# Supplementary Note: Side-Chain Replacements in a Minibinder Against a VRR-NUC Domain Protein

The target is a VRR-NUC domain-containing protein; domains of this family are associated with nuclease activity. The site is a chemical mixture. Leu27, Val30 and Tyr31 on one target helix and Ile105 and Ile109 on another offer greasy surface, while Lys23, Gln26, Thr29, Asp106 and Ser113 bring charge and polarity close by. A binder must cover the first group without stranding the second. The starting design, a 91-residue minibinder, does this with three helices and a loop between the second and third. Every structure and every effect on binding described here was computed, coming from a structure prediction model's scoring of the interface, and none was measured.

Target sequence: MPPRLTDHERRLRTITEAAWQSKVQQLLTVYGWRWFHAPNNRPGRGGYVQNIKAGYPDITAVRGNRTIYAELKTETGKTTEDQDAWLEDLANAGHETYVWRPRDIDDVIAILSSQWKPAKAA

Starting design: MLSPEERRARKEEAIRAFVRAQADSLGDDAFLRFVRDVEAGRVLKRGLIDLLNEFAEELDASDLVFDEDDFEDYKRALREEADEVERRRRQ

Structure prediction before any mutation:
Amino acid sequence: MPPRLTDHERRLRTITEAAWQSKVQQLLTVYGWRWFHAPNNRPGRGGYVQNIKAGYPDITAVRGNRTIYAELKTETGKTTEDQDAWLEDLANAGHETYVWRPRDIDDVIAILSSQWKPAKAA
Amino acid sequence: MLSPEERRARKEEAIRAFVRAQADSLGDDAFLRFVRDVEAGRVLKRGLIDLLNEFAEELDASDLVFDEDDFEDYKRALREEADEVERRRRQ
């Protein structure tokens, strides 16, 4: 018997990519991260792509001794092979890497709050 | 020109609206964690006040300007909403 979606799960699936990006950026700001959001890889007619590297993560953020890279997806969105390759290479280089969907909001806050890795040692 | 009492009342209303929007956007567990982080001082006051001012602009409330003096009222509103969320979850 396949599970049915709860009302909560249905609401998560309605969250647009733009709304999710805005929420994550707000959280980055209030938790004291310096962040950059890569521009759209396929801009409109009058704007040329500012970041044309296929699969580069949506979010780069730094705070203290932590650097994170995160790909932001809608609830049902899938990463591409290029995105997976970038995140794997960045993780192998020693950085925190994530794929965040709306369902991950509790984890996002836990990660950004620094409760999980204190920034300083003497 | 608003009286001081009218301005204070409108600021309180905007703060409560902002807190409800945060709670709705985050959902129960994430919101409760966020409230505890704010109370523990793990969130930047300036960042929150900036978001509150952006929210007030969306309300077309150009005469409301929030600063760090409003942070205690914001924290109080967060705790009140968190208590309400916890009470509802026990239902």

## 1. Serine 25 to histidine

This replacement, on the binder's first helix, is predicted to destabilize the complex by a large margin relative to the starting design, which was the first current lead. Ser25 had hydrogen-bonded to the target's Lys23. In the variant, His25 still reached Lys23, through a backbone hydrogen bond and side-chain contact. Keeping the same partner was therefore not enough; the larger ring may simply suit this spot less well than a small serine. Serine was retained.

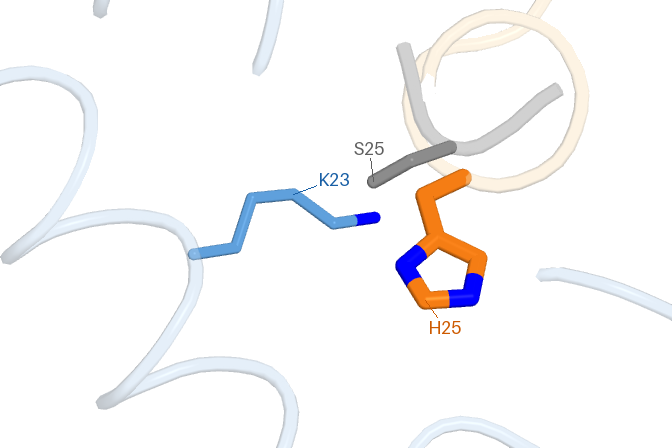
Serine 25 to histidine, with the old side chain in gray, the new one in orange and the target's Lys23 in blue. The close-ups each come from a single predicted structure, whose polar contacts are dashed; the description keeps to bonds found in a majority of the models.

## 2. Leucine 51 to valine

On the third helix, this replacement outperforms the starting design in silico and became part of the current lead. Leu51 had touched the target's Gln26 and Val30; Val51 kept Gln26 and met Thr29 instead. Elsewhere, the binder's Phe34 gained contact with Val30, so that target residue stayed covered. A shorter side chain may fit better beside these mostly polar neighbors, although the contacts alone do not prove it.

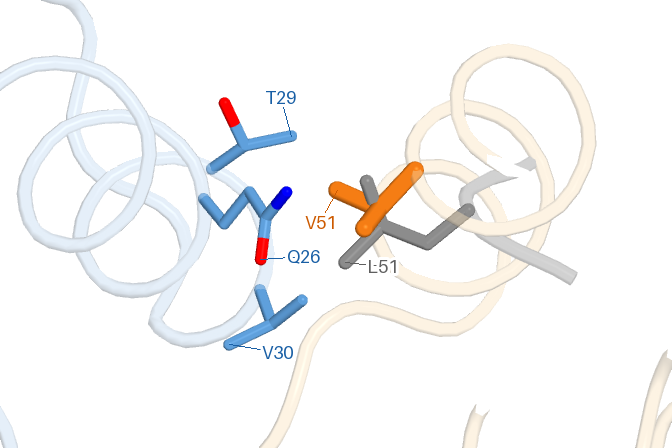
Leucine 51 to valine, shown with the target's Gln26, Thr29 and Val30.

## 3. Phenylalanine 34 to isoleucine

Replacing this second-helix aromatic left predicted binding about level with the current lead, so phenylalanine stayed. Phe34 had lain against the target's Val30 and Tyr31, whereas Ile34 contacted Ile109. Two other interactions disappeared: the binder's Leu26 no longer touched Ile109, and Ala30 lost a backbone hydrogen bond to Asp106. The near-even result suggests that a greasy side chain can serve here without being aromatic, by using a different part of the target's hydrophobic surface.

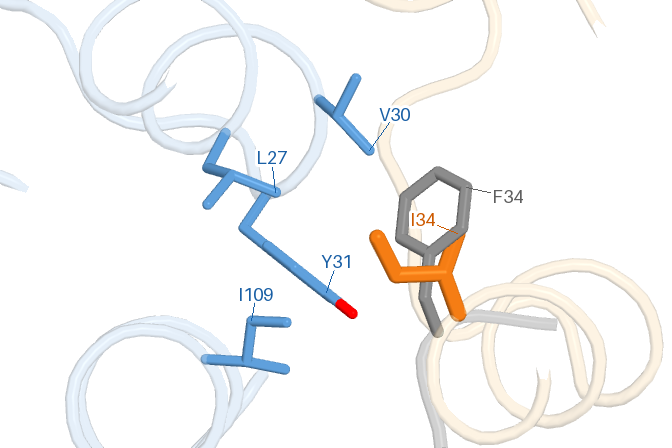
Phenylalanine 34 to isoleucine, with the target's Leu27, Val30, Tyr31 and Ile109 drawn.

## 4. Valine 51 to alanine

A further trim at position 51 is predicted to destabilize the complex severely, and the current lead kept its valine. Val51 had rested against the target's Gln26 and Thr29. With alanine, the model could not settle on a reliable placement of the binder, so no replacement contacts can be described. Alanine probably offers too little side chain to fill this position. Together with the earlier leucine comparison, this points to an intermediate size at residue 51.

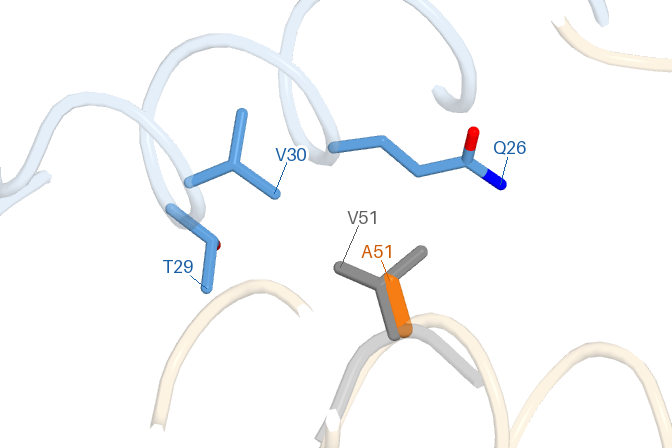
Valine 51 to alanine, the variant laid onto the earlier design's pose, near the target's Gln26, Thr29 and Val30.

## 5. Aspartate 37 to asparagine

This second-helix variant strongly underperforms the current lead in silico, and aspartate remained. Asp37 had both hydrogen-bonded to the target's Tyr31 and touched it. Asparagine is close to aspartate in size and still polar, but lacks the negative charge; even so, the predicted binding arrangement became unreliable. With no trustworthy contacts for Asn37, the size of the loss is left unexplained.

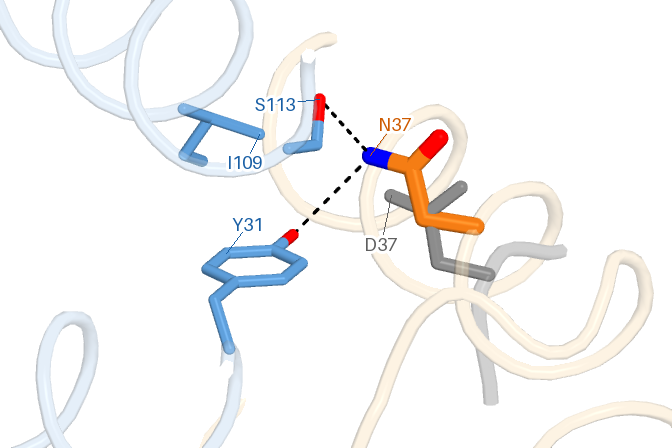
Aspartate 37 to asparagine, with the target's Tyr31, Ile109 and Ser113 drawn.

## 6. Alanine 30 to methionine

Exchanging this small second-helix residue for a long one is predicted to destabilize the complex greatly, so the current lead was unchanged. In that lead, Ala30 made a backbone hydrogen bond to the target's Asp106. The model found no dependable arrangement for the methionine variant. A likely reason is bulk: methionine is greasy, but it needs much more room than alanine where the two proteins meet.

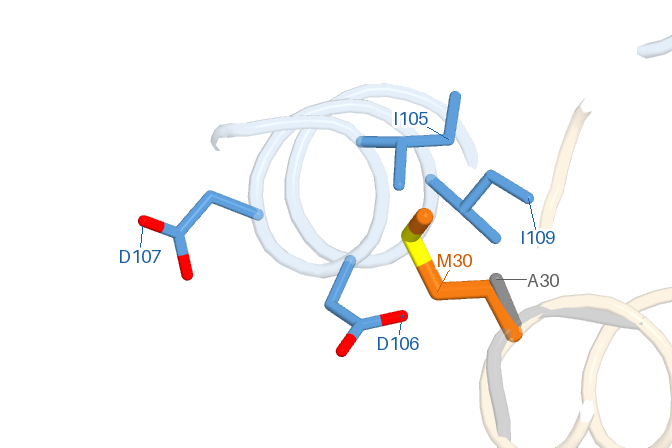
Alanine 30 to methionine, the variant laid onto the earlier design's pose, with the target's Ile105, Asp106, Asp107 and Ile109.

## 7. Leucine 44 to aspartate

In the loop between helices two and three, this replacement is predicted to stabilize the complex relative to the current lead, and it was carried forward alongside Val51. Residue 44 kept its own contacts: a backbone-to-backbone hydrogen bond with the target's Val30 and contact with Gly32. The binder's Gly41 gained a backbone hydrogen bond to Trp116, while Leu26 lost contact with Ile109. Since the local contacts were the same for both side chains, they do not explain the improvement. They do show that a greasy residue was not needed here.

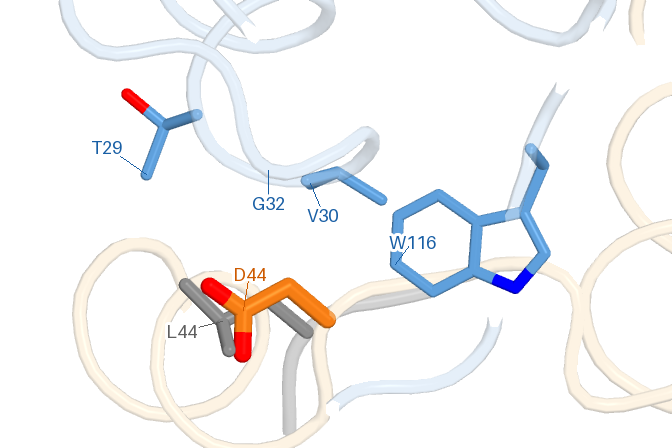
Leucine 44 to aspartate, shown with the target's Thr29, Val30, Gly32 and Trp116.

## 8. Aspartate 37 to phenylalanine

An aromatic ring at position 37 is predicted to destabilize the complex heavily, and the current lead kept aspartate. The existing residue hydrogen-bonded to the target's Tyr31 and lay against it. Phenylalanine cannot make a side-chain hydrogen bond of that kind and is considerably larger, and the model gave no reliable binding arrangement for it. Either change could contribute; the prediction does not separate them.

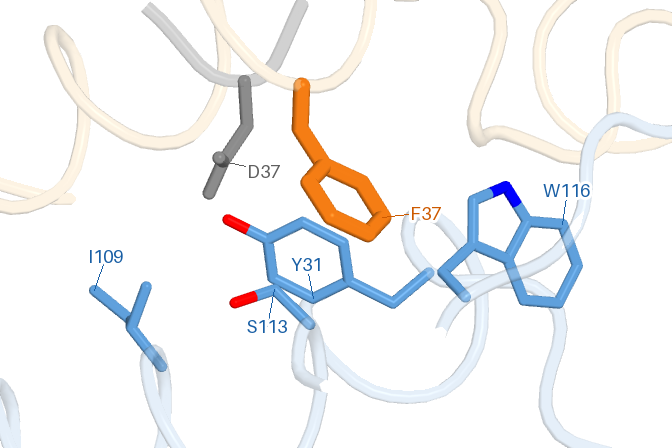
Aspartate 37 to phenylalanine, with the target's Tyr31, Ile109, Ser113 and Trp116 drawn.

## 9. Phenylalanine 34 to tyrosine

Adding a hydroxyl to this aromatic residue produced no clear predicted change, and phenylalanine remained in the current lead. Tyr34 kept the contacts of Phe34 with the target's Val30 and Tyr31. Nearby, the binder's Leu26 touched Ile109 again and Arg33 formed a hydrogen bond to Ser113. Those additions brought no evident benefit overall. Retention of the aromatic ring, and with it the main contacts, plausibly accounts for the tolerance.

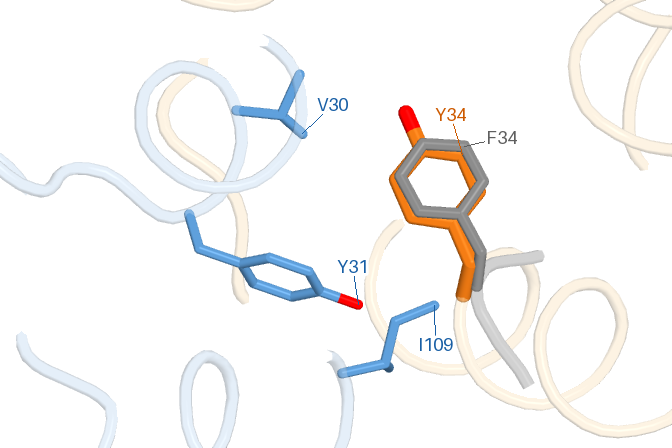
Phenylalanine 34 to tyrosine, beside the target's Val30, Tyr31 and Ile109.

## 10. Valine 43 to alanine

Shortening this loop residue is predicted to destabilize the complex by a wide margin, so valine stayed in the current lead. Val43 had covered both Val30 and Tyr31 of the target; Ala43 kept only Tyr31. The binder's Val51 picked up contact with Val30, but Gly41 lost its backbone hydrogen bond to Trp116. The smaller side chain probably leaves the greasy patch around Val30 less well filled, and contact from Val51 did not make up for it.

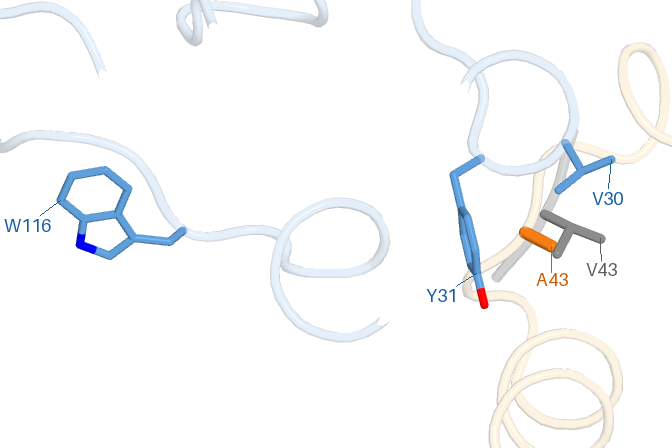
Valine 43 to alanine, with the target's Val30, Tyr31 and Trp116.

## 11. Glutamine 22 to aspartate

A new negative charge on the first helix left the variant roughly equal to the current lead in predicted binding, and glutamine was kept. Gln22 had no lasting contact with the target. Asp22 formed a salt bridge with the target's Lys23, a natural pairing of opposite charges. That this brought no clear gain suggests the attraction was offset by other costs, or was weak to begin with; an added contact is not automatically an added benefit.

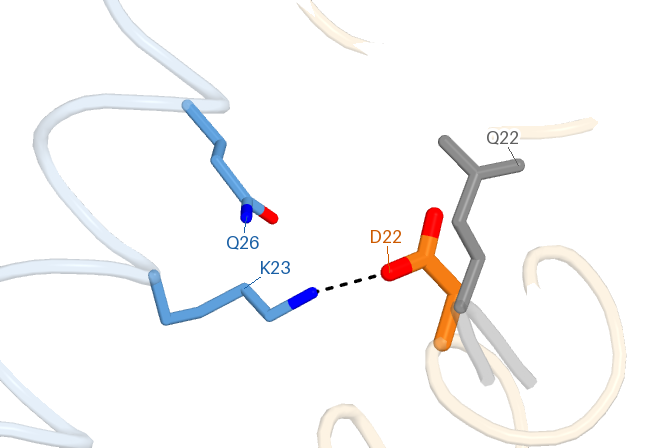
Glutamine 22 to aspartate, near the target's Lys23 and Gln26.

## 12. Phenylalanine 34 to aspartate

Placing a charge at position 34 is predicted to destabilize the complex drastically, and the current lead retained phenylalanine. Phe34 had been in contact with the target's Val30 and Tyr31, and the aspartate variant had no dependable predicted arrangement. Set beside the tolerated isoleucine and tyrosine, this result suggests that the position needs a sizeable, largely hydrophobic side chain. A small charged group would be poorly matched to such surroundings.

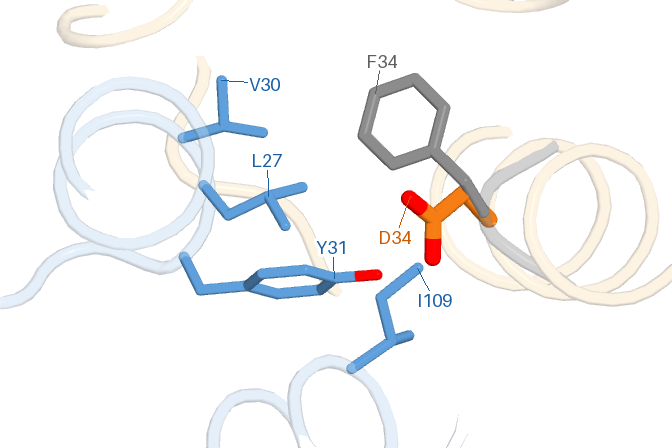
Phenylalanine 34 to aspartate, the variant laid onto the earlier design's pose, with the target's Leu27, Val30, Tyr31 and Ile109.

## 13. Phenylalanine 18 to leucine

This first-helix variant underperforms the current lead in silico, by a plain but not extreme margin, and was not carried forward. Neither Phe18 nor Leu18 had a steady contact with the target. The differences lay elsewhere: the binder's Leu26 gained Ile109, while Gly41 lost its hydrogen bond to Trp116 and Val51 lost Thr29. The effect was therefore indirect. Loss of the aromatic ring may have disturbed the binder itself, though the contacts cannot confirm this.

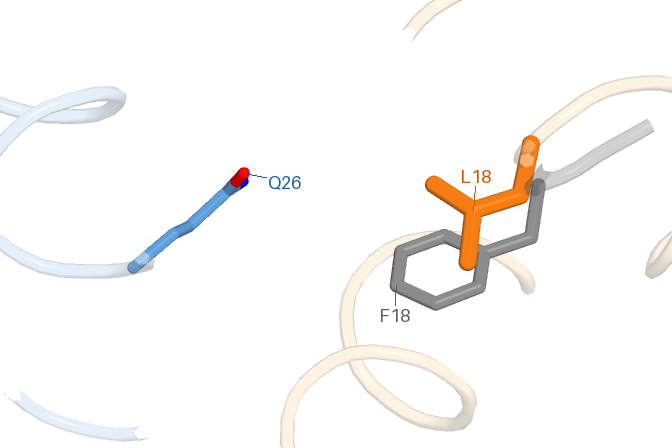
Phenylalanine 18 to leucine, with the target's Gln26 drawn.

## 14. Arginine 42 to isoleucine

Swapping this charged loop residue for a greasy one made little difference to predicted binding, and the current lead kept arginine. Both Arg42 and Ile42 lay against the target's Trp116. The large aromatic surface of tryptophan can accept either kind of neighbor, which fits the even outcome. Nothing here shows a need for the positive charge at residue 42.

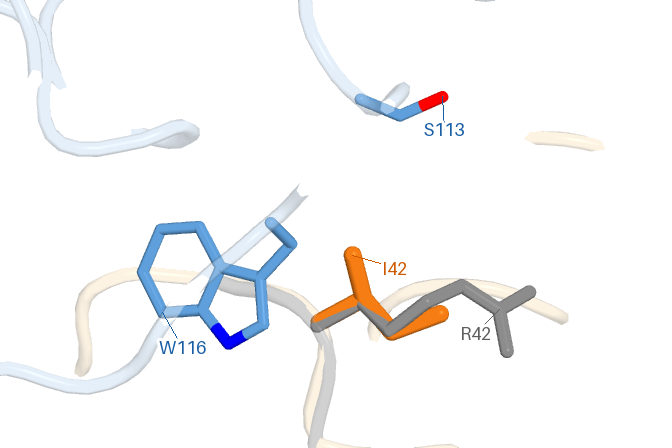
Arginine 42 to isoleucine, shown with the target's Ser113 and Trp116.

## 15. Aspartate 37 to tyrosine

Tyrosine at position 37 is predicted to destabilize the complex to a large degree, leaving aspartate in the current lead. Unlike phenylalanine, tyrosine carries a hydroxyl that could in principle hydrogen-bond, yet the model again found no reliable arrangement to replace Asp37's interactions with the target's Tyr31. The shared failure of both aromatic residues makes excess bulk a reasonable suspicion.

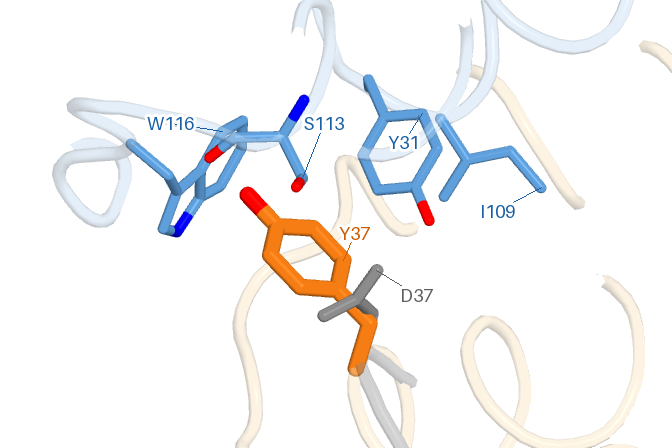
Aspartate 37 to tyrosine, the variant laid onto the earlier design's pose, with the target's Tyr31, Ile109, Ser113 and Trp116.

## 16. Aspartate 37 to threonine

This compact, uncharged replacement outperforms the current lead in silico and was carried forward with Val51 and Asp44. Thr37 preserved the hydrogen bond and contact with the target's Tyr31 and added contact with Ser113. Around it, the binder's Arg33 formed a salt bridge with Asp106, Phe34 reached Leu27, and Asp29 no longer sat close to the like-charged Asp106. Threonine's small size and mixed polar and greasy character may suit this spot. Loss of the negative charge cannot be the whole reason, because asparagine lacked it too.

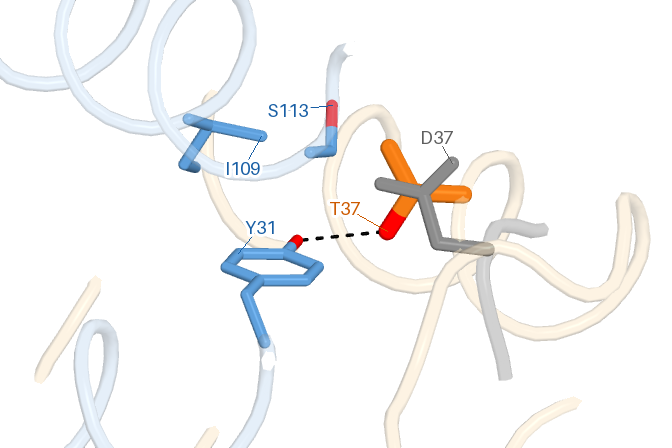
Aspartate 37 to threonine, with the target's Tyr31, Ile109 and Ser113.

## The final design

The best design overall carries three replacements: leucine 51 to valine, leucine 44 to aspartate and aspartate 37 to threonine. It is predicted to bind far better than the starting design, and the model is confident of its interface.

Final design: MLSPEERRARKEEAIRAFVRAQADSLGDDAFLRFVRTVEAGRVDKRGLIDVLNEFAEELDASDLVFDEDDFEDYKRALREEADEVERRRRQ

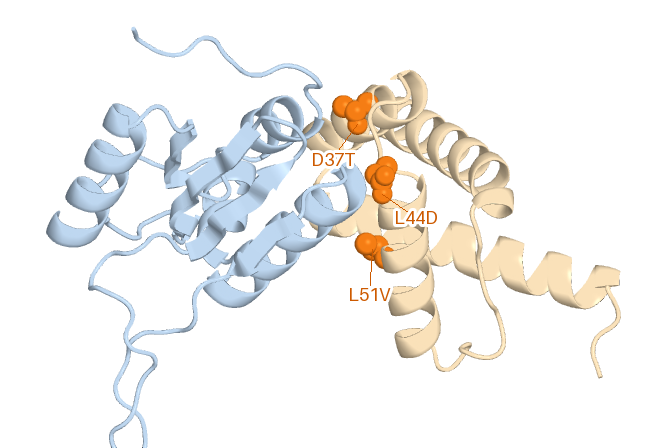
The whole final complex, with the target in pale blue, the binder in pale orange and the side chains that differ from the starting design as orange spheres.

## What this target wants from a binder

The predictions favor a greasy center with small, carefully chosen residues around it. At position 34, a sizeable hydrophobic or aromatic side chain serves the surface formed by the target's Leu27, Val30 and Tyr31; phenylalanine, tyrosine and isoleucine were comparable, while aspartate was strongly disfavored. Valine at 43 covers Val30 and Tyr31 better than alanine. Valine at 51, beside Gln26 and Thr29, was preferred over both the longer leucine and the shorter alanine.

Position 37 favors a compact residue that keeps the hydrogen bond to Tyr31. Threonine did best and aspartate was workable, but phenylalanine, tyrosine and asparagine were not, so polarity alone is no guide. Small residues are also favored at 25 and 30, where histidine and methionine fared badly. At 44, aspartate was preferred over leucine for reasons the contacts leave open.

Leu26 and Leu48 supply further greasy contact in the final model, and Arg33 pairs with Asp106, but none of these three was varied, so their importance is untested. Position 42 showed no clear preference between arginine and isoleucine, and a new salt bridge from position 22 to Lys23 earned nothing evident. The predictions therefore advise against bulk at 25, 30 and 37, against charge at 34, against trimming 43 or 51 to alanine, and against assuming that a residue without target contact, such as Phe18, can be changed freely.